# Side chains at the interface of a minibinder and a PTS IIA subunit

The target is PTS sugar transporter subunit IIA from Bacillota: MTISKVISEDCIILNLKVHSKEEVIKKLSERLIKKGAVVDKDRFIQDIYKRENMGPTFAGDYLAMPHGHSHCVVNPAIAIARTTDEISWDNNKNLVRLIILLAIPKDLKREIDIEILKNVTASLGNIRLIKDLLHASTKEEILKHIYSTAK

The starting design is a 63-residue helical minibinder: MNLFDRYAKGLVDSVRENDPDAELHRLAGELARARRAGDVERSVRLVLAMENAYERALARRAA

Folding the sequences together gives this model.
Amino acid sequence: MTISKVISEDCIILNLKVHSKEEVIKKLSERLIKKGAVVDKDRFIQDIYKRENMGPTFAGDYLAMPHGHSHCVVNPAIAIARTTDEISWDNNKNLVRLIILLAIPKDLKREIDIEILKNVTASLGNIRLIKDLLHASTKEEILKHIYSTAK
Amino acid sequence: MNLFDRYAKGLVDSVRENDPDAELHRLAGELARARRAGDVERSVRLVLAMENAYERALARRAA
């Protein structure tokens, strides 16, 4: 229920052919804009980089979990990219192929927003899920893995 | 160690190693304790609080 509200097929990009962190963040942000979860793409991206400057969002196992904690976020949402080539994610030479971008409202006044974030982070905390996402062939498989892990 | 916990650990370590700000250090300590307790909700709230504190710290350095 809650995960299906924050992830949709339109925000999943398989086989993304890009060469940099900046390109991945731009492509995923564009999907969140198109979905209507985020407004003002440029400001949203600036907020993502504010977090990136705080410290690495590399999560190990070829995964990066960037996020925008931003007034530009109307509804919490997730965008996922899997790239064709490894991307250098930070100055520590960490390489990633799976990028899960979280869009987080700045003003978390609603308990449902906190519950959504809690459920999303619990689901995405599963190492086996990350391996399944790296090997999935279709967006449908991606969603199936996410939903089955959310139990 | 789940991926959120690994992420939160990385954030704690980054602040402790690289940032002089007292508020961020205090919050990093609280996050480390919430992580050890397995308190996911508190850990999520503390990560967000640290991001807000980082924004304030940047503003102080620019002034």

One side of the target site is a helix carrying Lys50, Arg51 and Met54, followed by a loop that runs through Ala59, Gly60 and Asp61. Strands contribute His67, His69 and Ile104, and a helical stretch from Glu111 to Ile130 completes the surface. The binder approaches mainly with its first and third helices.

All structures and outcomes here are model predictions rather than experimental results. Each mutant is made from, and compared with, the best design so far, called the reference.

## The third helix and the N-terminal tip

With methionine in place of Glu41, on the binder's third helix, the mutant ranks worse. The glutamate lies against target Ile114 and Lys118, but also near the like charges of Glu111 and Glu115. Methionine would relieve that repulsion, yet the mutant cannot be placed confidently on the target. Attraction to Lys118 may matter more than the acidic neighbours do.

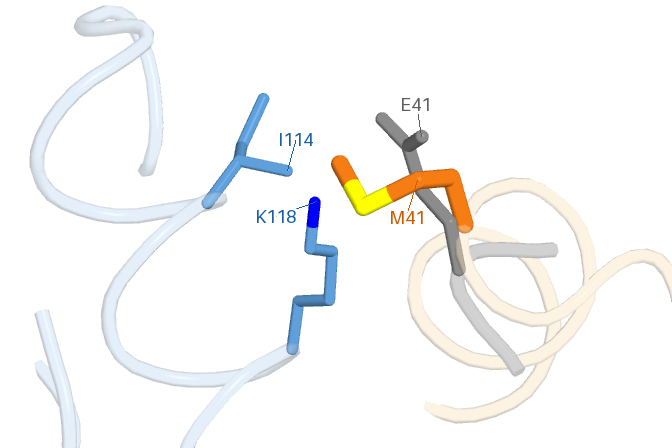
Methionine (orange) in place of binder Glu41 (gray), with target Ile114 and Lys118 in blue. Throughout, dashed lines are the polar contacts of just the one model drawn; only those that persist from model to model count as bonds in the text.

Tyrosine in place of Leu48, two turns along, gives a poorer predicted binder. Leucine nestles among target His69, Ile104 and Leu108, and with tyrosine no reliable binding mode emerges. A larger, rigid ring with a polar tip probably fits this mostly nonpolar patch badly.

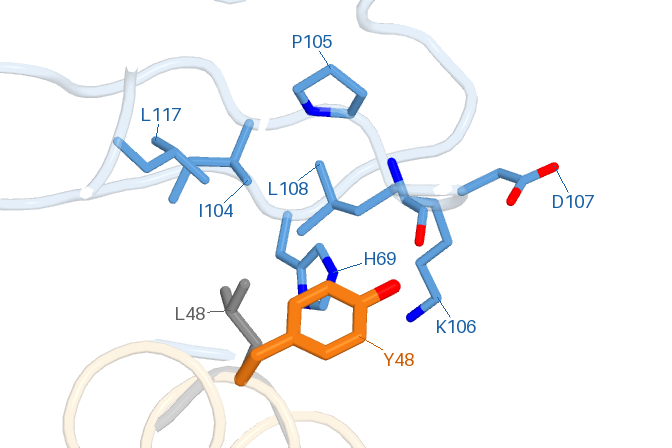
Tyrosine in place of Leu48, overlaid on the reference pose near target His69, Ile104 and Leu108.

Glutamate in place of Met1 leaves the ranking about where it was. The methionine only grazes target Ile127, and glutamate does little more, brushing Gly125 and Ile127. The tip of the chain seems to contribute little with either residue.

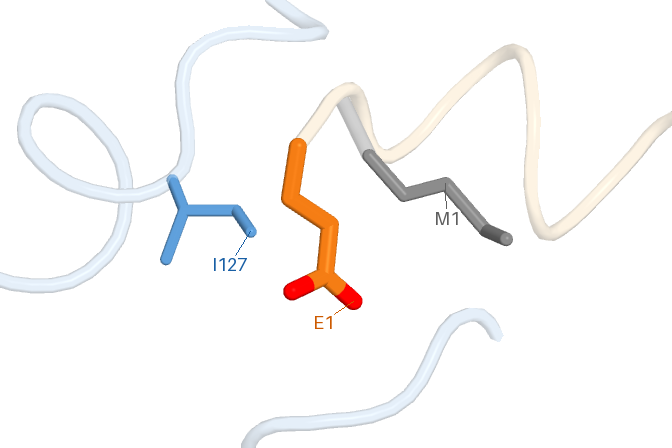
Glutamate in place of Met1, beside target Ile127.

Lysine in place of Glu55, late in the third helix, ranks worse. Although close to target Asp47, the glutamate forms salt bridges with Lys50 and Lys106. Reversing its charge would swap both for repulsion, a likely reason why the mutant has no well-defined position on the target.

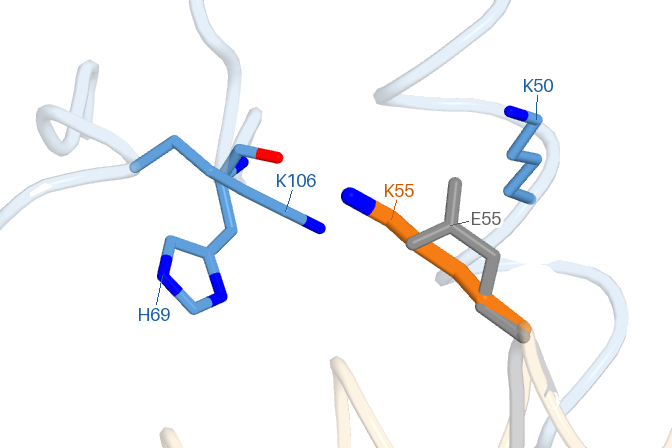
Lysine in place of Glu55, overlaid on the reference pose with target Lys50, His69 and Lys106.

The mutant with lysine in place of Leu48 is a poorer predicted binder, and its placement is uncertain. Lysine would bring a charge against target Ile104 and Leu108, where shedding water is costly. Together with the tyrosine result, this suggests that the patch prefers a moderately sized aliphatic side chain.

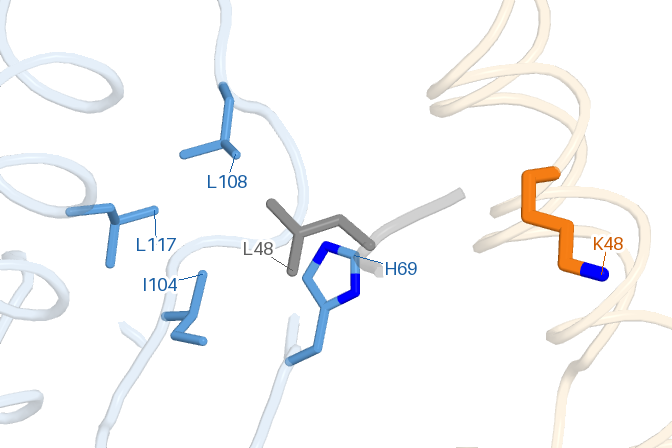
Lysine in place of Leu48, overlaid on the reference pose among target His69, Ile104, Leu108 and Leu117.

## The first helix, facing target Met54 and the adjoining loop

Phenylalanine in place of Arg6, on the binder's first helix, ranks about the same. Arginine hydrogen bonds to the backbone of target Ala59 and pairs with Asp61, whereas the ring rests on Phe58, Ala59 and Gly60. Binder Leu3 gains packing on that loop, while binder Tyr7 and Tyr54 give up some contact, so the exchange appears to even out.

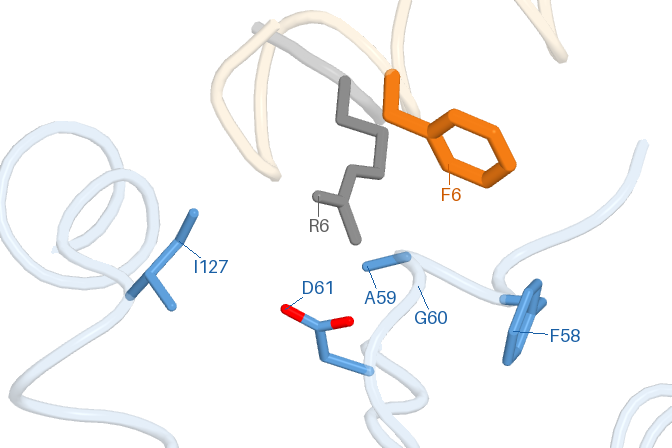
Phenylalanine in place of Arg6, by the target loop from Phe58 to Asp61.

Putting glutamate in place of Leu11, further along this helix, makes the design rank worse. Leucine sits against target Met54, and the mutant yields no dependable model of the complex. A carboxylate is presumably a poor partner for that hydrophobic side chain, even with target Arg51 nearby.

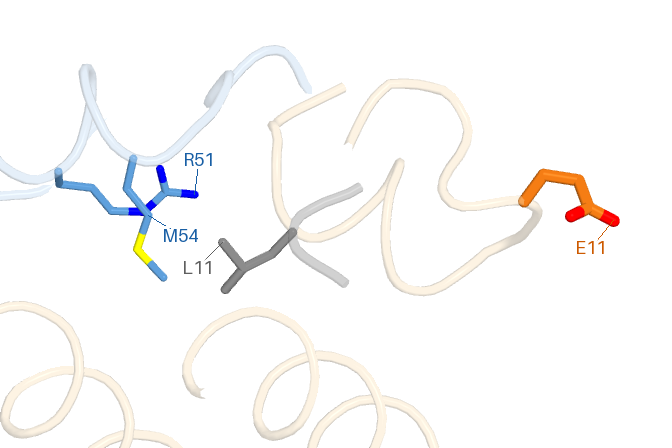
Glutamate in place of Leu11, overlaid on the reference pose beside target Arg51 and Met54.

Lysine in place of Arg6 makes no real difference to the ranking. It keeps the charge but holds no steady contact, so the links to target Ala59 and Asp61 disappear, as does the hydrogen bond from binder Tyr7 to target His67. These interactions look dispensable here.

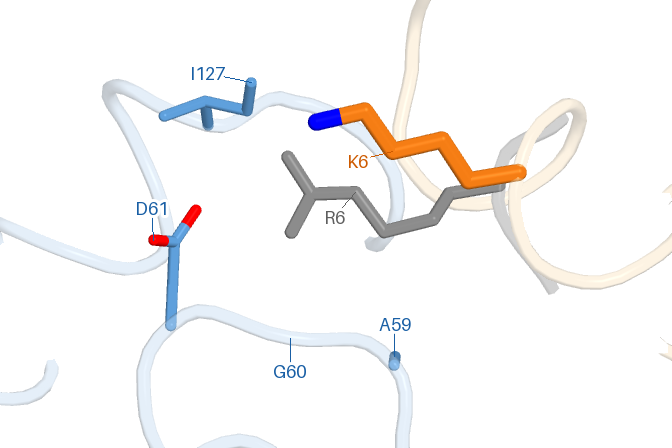
Lysine in place of Arg6, with target Ala59, Gly60 and Asp61.

Histidine in place of Arg6 also ranks level with the reference. Its ring leans on target Ala59 without arginine's polar bonds, and there are small shifts in packing elsewhere. Since such different side chains serve equally well, binder position 6 seems permissive.

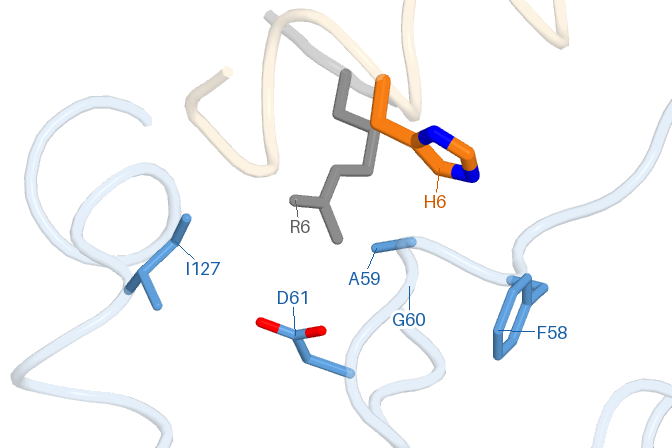
Histidine in place of Arg6, alongside target Phe58, Ala59, Gly60 and Asp61.

## The rim along the target's C-terminal helices

With serine in place of Asn2, just ahead of the first helix, the ranking is essentially unchanged. Asparagine lies on target Gly125, which the shorter serine scarcely reaches. That packing is apparently worth little.

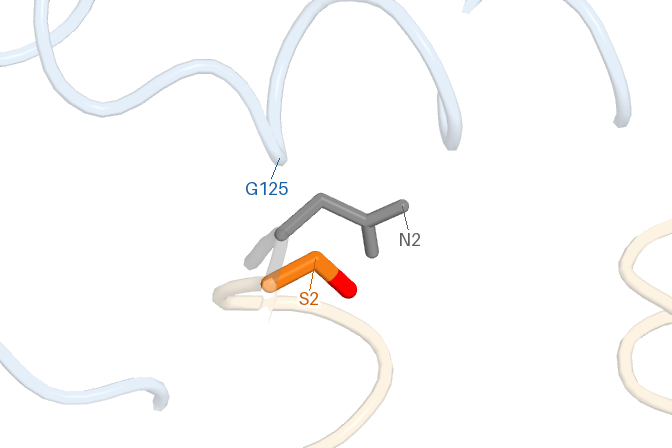
Serine in place of Asn2, next to target Gly125.

Tyrosine in place of Arg45, on the third helix, gives neither a better nor a poorer predicted binder. Arginine forms a salt bridge with target Glu111 and covers Ile114, while tyrosine merely skims Ile114. The bridge from binder Arg6 to target Asp61 also goes, along with the hydrogen bond from binder Tyr54 to the backbone of target Asn53. Not every salt bridge in a model is essential.

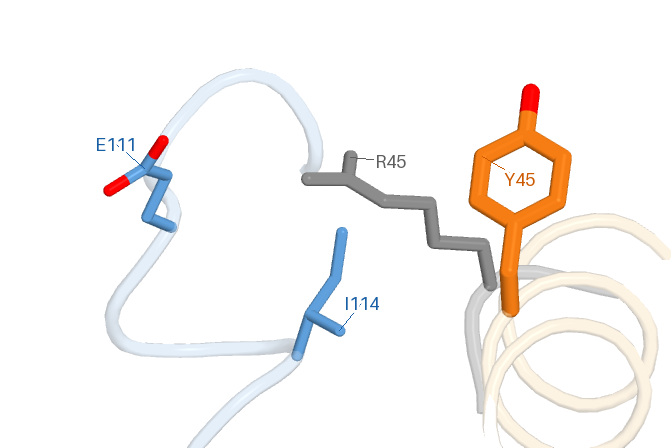
Tyrosine in place of Arg45, with target Glu111 and Ile114.

Aspartate in place of Asn2 ranks much like the reference. As with serine, contact with target Gly125 becomes marginal, and new packing between binder Val44 and target Leu117 brings no evident benefit. The starting design remains the reference.

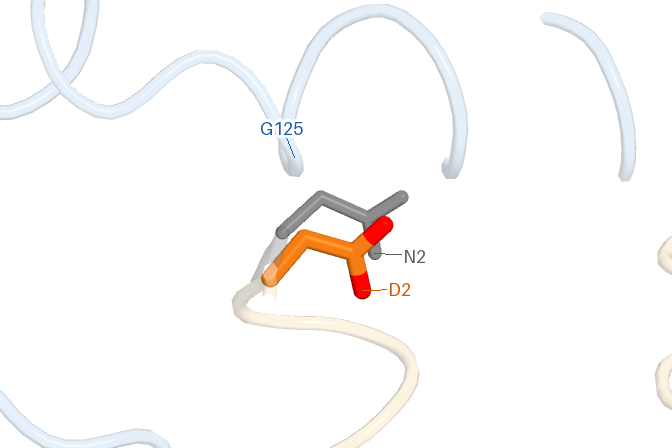
Aspartate in place of Asn2, near target Gly125.

## The target's Ala59 loop and histidine pair

Asparagine in place of Leu3, at the start of the first helix, ranks far better and becomes the reference. Leucine touches target Leu63, Leu124, Gly125, Ile127 and Ile130, with a backbone hydrogen bond to Gly125. Asparagine keeps the Leu63 contact but otherwise engages the loop, hydrogen bonding to Asp61 and to the backbone of Ala59 and Gly60.

Binder Tyr7 also gains packing on target Ala59, and binder Val44 on target Leu117. The likely explanation is that a short amide, able to donate and accept hydrogen bonds, anchors this end of the helix more precisely than the hydrophobic contacts do.

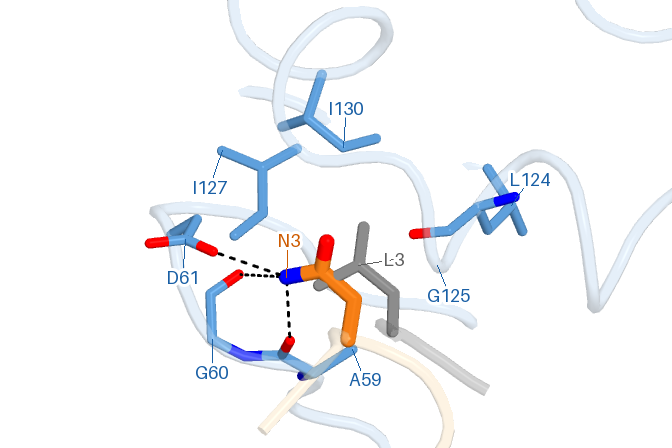
Asparagine in place of Leu3, with target Ala59, Gly60, Asp61, Leu124 and Gly125.

Aspartate in place of Glu51, on the third helix of this new reference, ranks far worse. The glutamate forms a salt bridge with target Arg51 and hydrogen bonds to His67 and His69. With one methylene fewer, aspartate may be unable to span all these partners, and in this background the binder finds no convincing position.

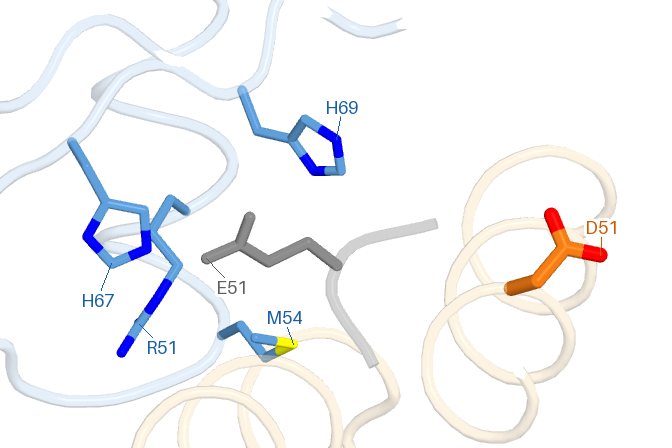
Aspartate in place of binder Glu51, overlaid on the reference pose with target Arg51, Met54, His67 and His69.

Phenylalanine in place of Asn3 produces a far poorer predicted binder. The ring touches target Ala59 but cannot reproduce the amide's hydrogen bonds, and binder Tyr7 loses its packing on target Ala59 and Met65. With both leucine and phenylalanine well behind asparagine, polar bonding seems to count for more here than bulk. Asn3 stays.

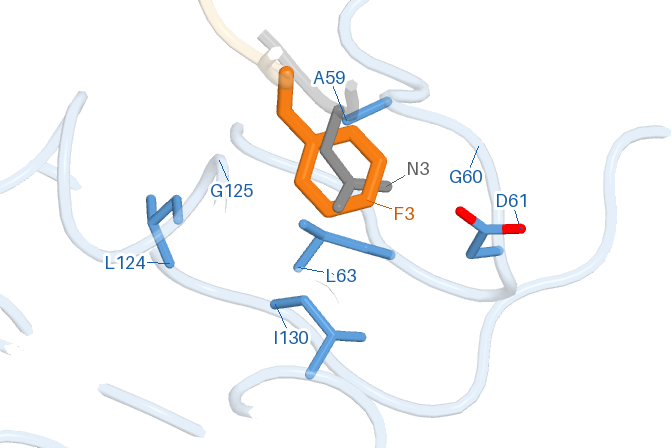
Phenylalanine in place of Asn3, among target Ala59, Gly60, Asp61 and Leu63.

## The third helix, from target Thr121 to the histidines

The mutant with aspartate in place of Val40, early in the third helix, ranks better, and the mutation is carried forward with Asn3. Both side chains rest against target Thr121. Binder Asn3 gains contact with target Leu124, while binder Val44 leaves Thr121. These shifts do not explain the gain, though longer-range attraction to target Lys118 is a possibility.

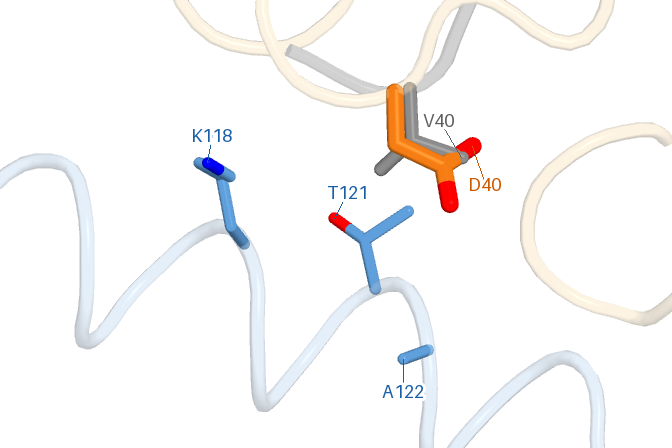
Aspartate in place of Val40, near target Lys118, Thr121 and Ala122.

Aspartate in place of Glu51, now with Asp40 present, gives a better predicted binder and the next reference. The shorter acid gives up the salt bridge with target Arg51 but hydrogen bonds to, and lies against, both His67 and His69. Binder Val15 and Leu24 come into contact with target Met54, although binder Tyr7 loses its packing on Arg51 and its hydrogen bond to His67.

The shorter side chain may let the binder settle more closely around Met54. The same mutation ranks far worse when binder position 40 is valine, and nothing else differs between the two backgrounds, so its predicted value depends on a residue three helical turns away.

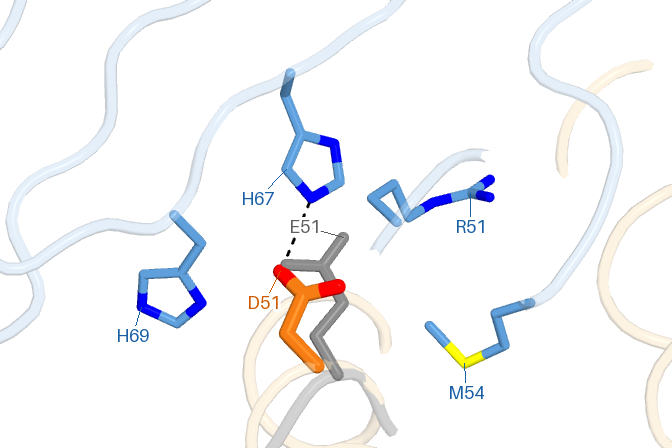
Aspartate in place of binder Glu51, with target Arg51, Met54, His67 and His69.

With asparagine in place of Asp40, the design ranks far worse and the reference stands. The aspartate makes only glancing contact with target Lys118 and Ala122, yet its neutral counterpart leaves the binding mode unresolved. Direct contacts hardly account for this. Because the two residues are so alike in shape, charge is the likeliest cause, which also fits the poor showing of valine here alongside Asp51.

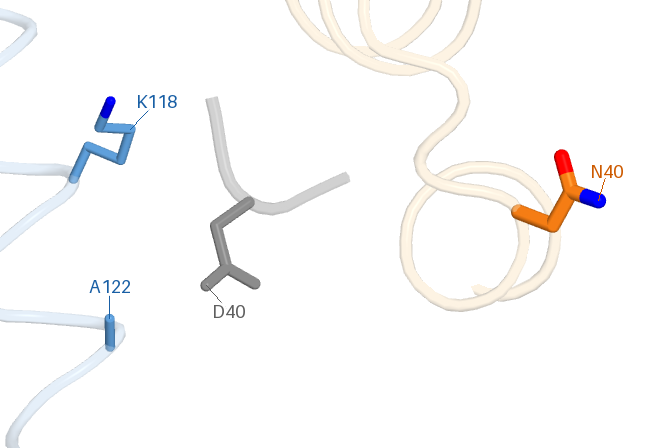
Asparagine in place of Asp40, overlaid on the reference pose by target Lys118 and Ala122.

## The interface as a whole

The best design overall carries Asn3, Asp40 and Asp51. It ranks far better than the start, and its interface is confidently predicted.

Its sequence is: MNNFDRYAKGLVDSVRENDPDAELHRLAGELARARRAGDDERSVRLVLAMDNAYERALARRAA

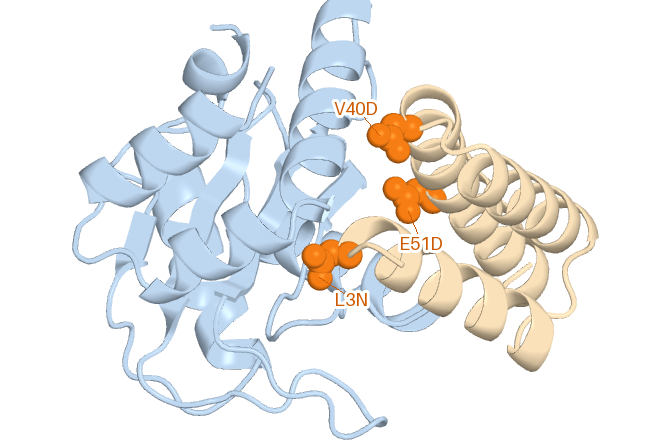
The final complex, with the target pale blue, the binder pale orange and the side chains that differ from the start as orange spheres.

Against this target, the predictions favor a small amide at binder position 3, hydrogen bonded to the target loop from Ala59 to Asp61. They also favor acids along the binder's third helix: Asp40 and Glu41 near target Lys118, an acid at position 51 facing target His67 and His69, and Glu55 between target Lys50 and Lys106. Aspartate is preferred at 51 when Asp40 is present, and glutamate when position 40 is valine.

The hydrophobic anchors appear to be binder Leu11, on target Met54, and binder Leu48, against target Ile104 and Leu108. Binder Tyr7 and Tyr54 also lie in the modelled interface, but their importance is untested. Binder positions 1, 2, 6 and 45 accept the substitutions tried with little effect.

The predictions argue against a large hydrophobic residue at binder position 3, an acid at 11, and lysine or tyrosine at 48. They likewise disfavor removing the negative charge at 40 or 41, or reversing it at 55.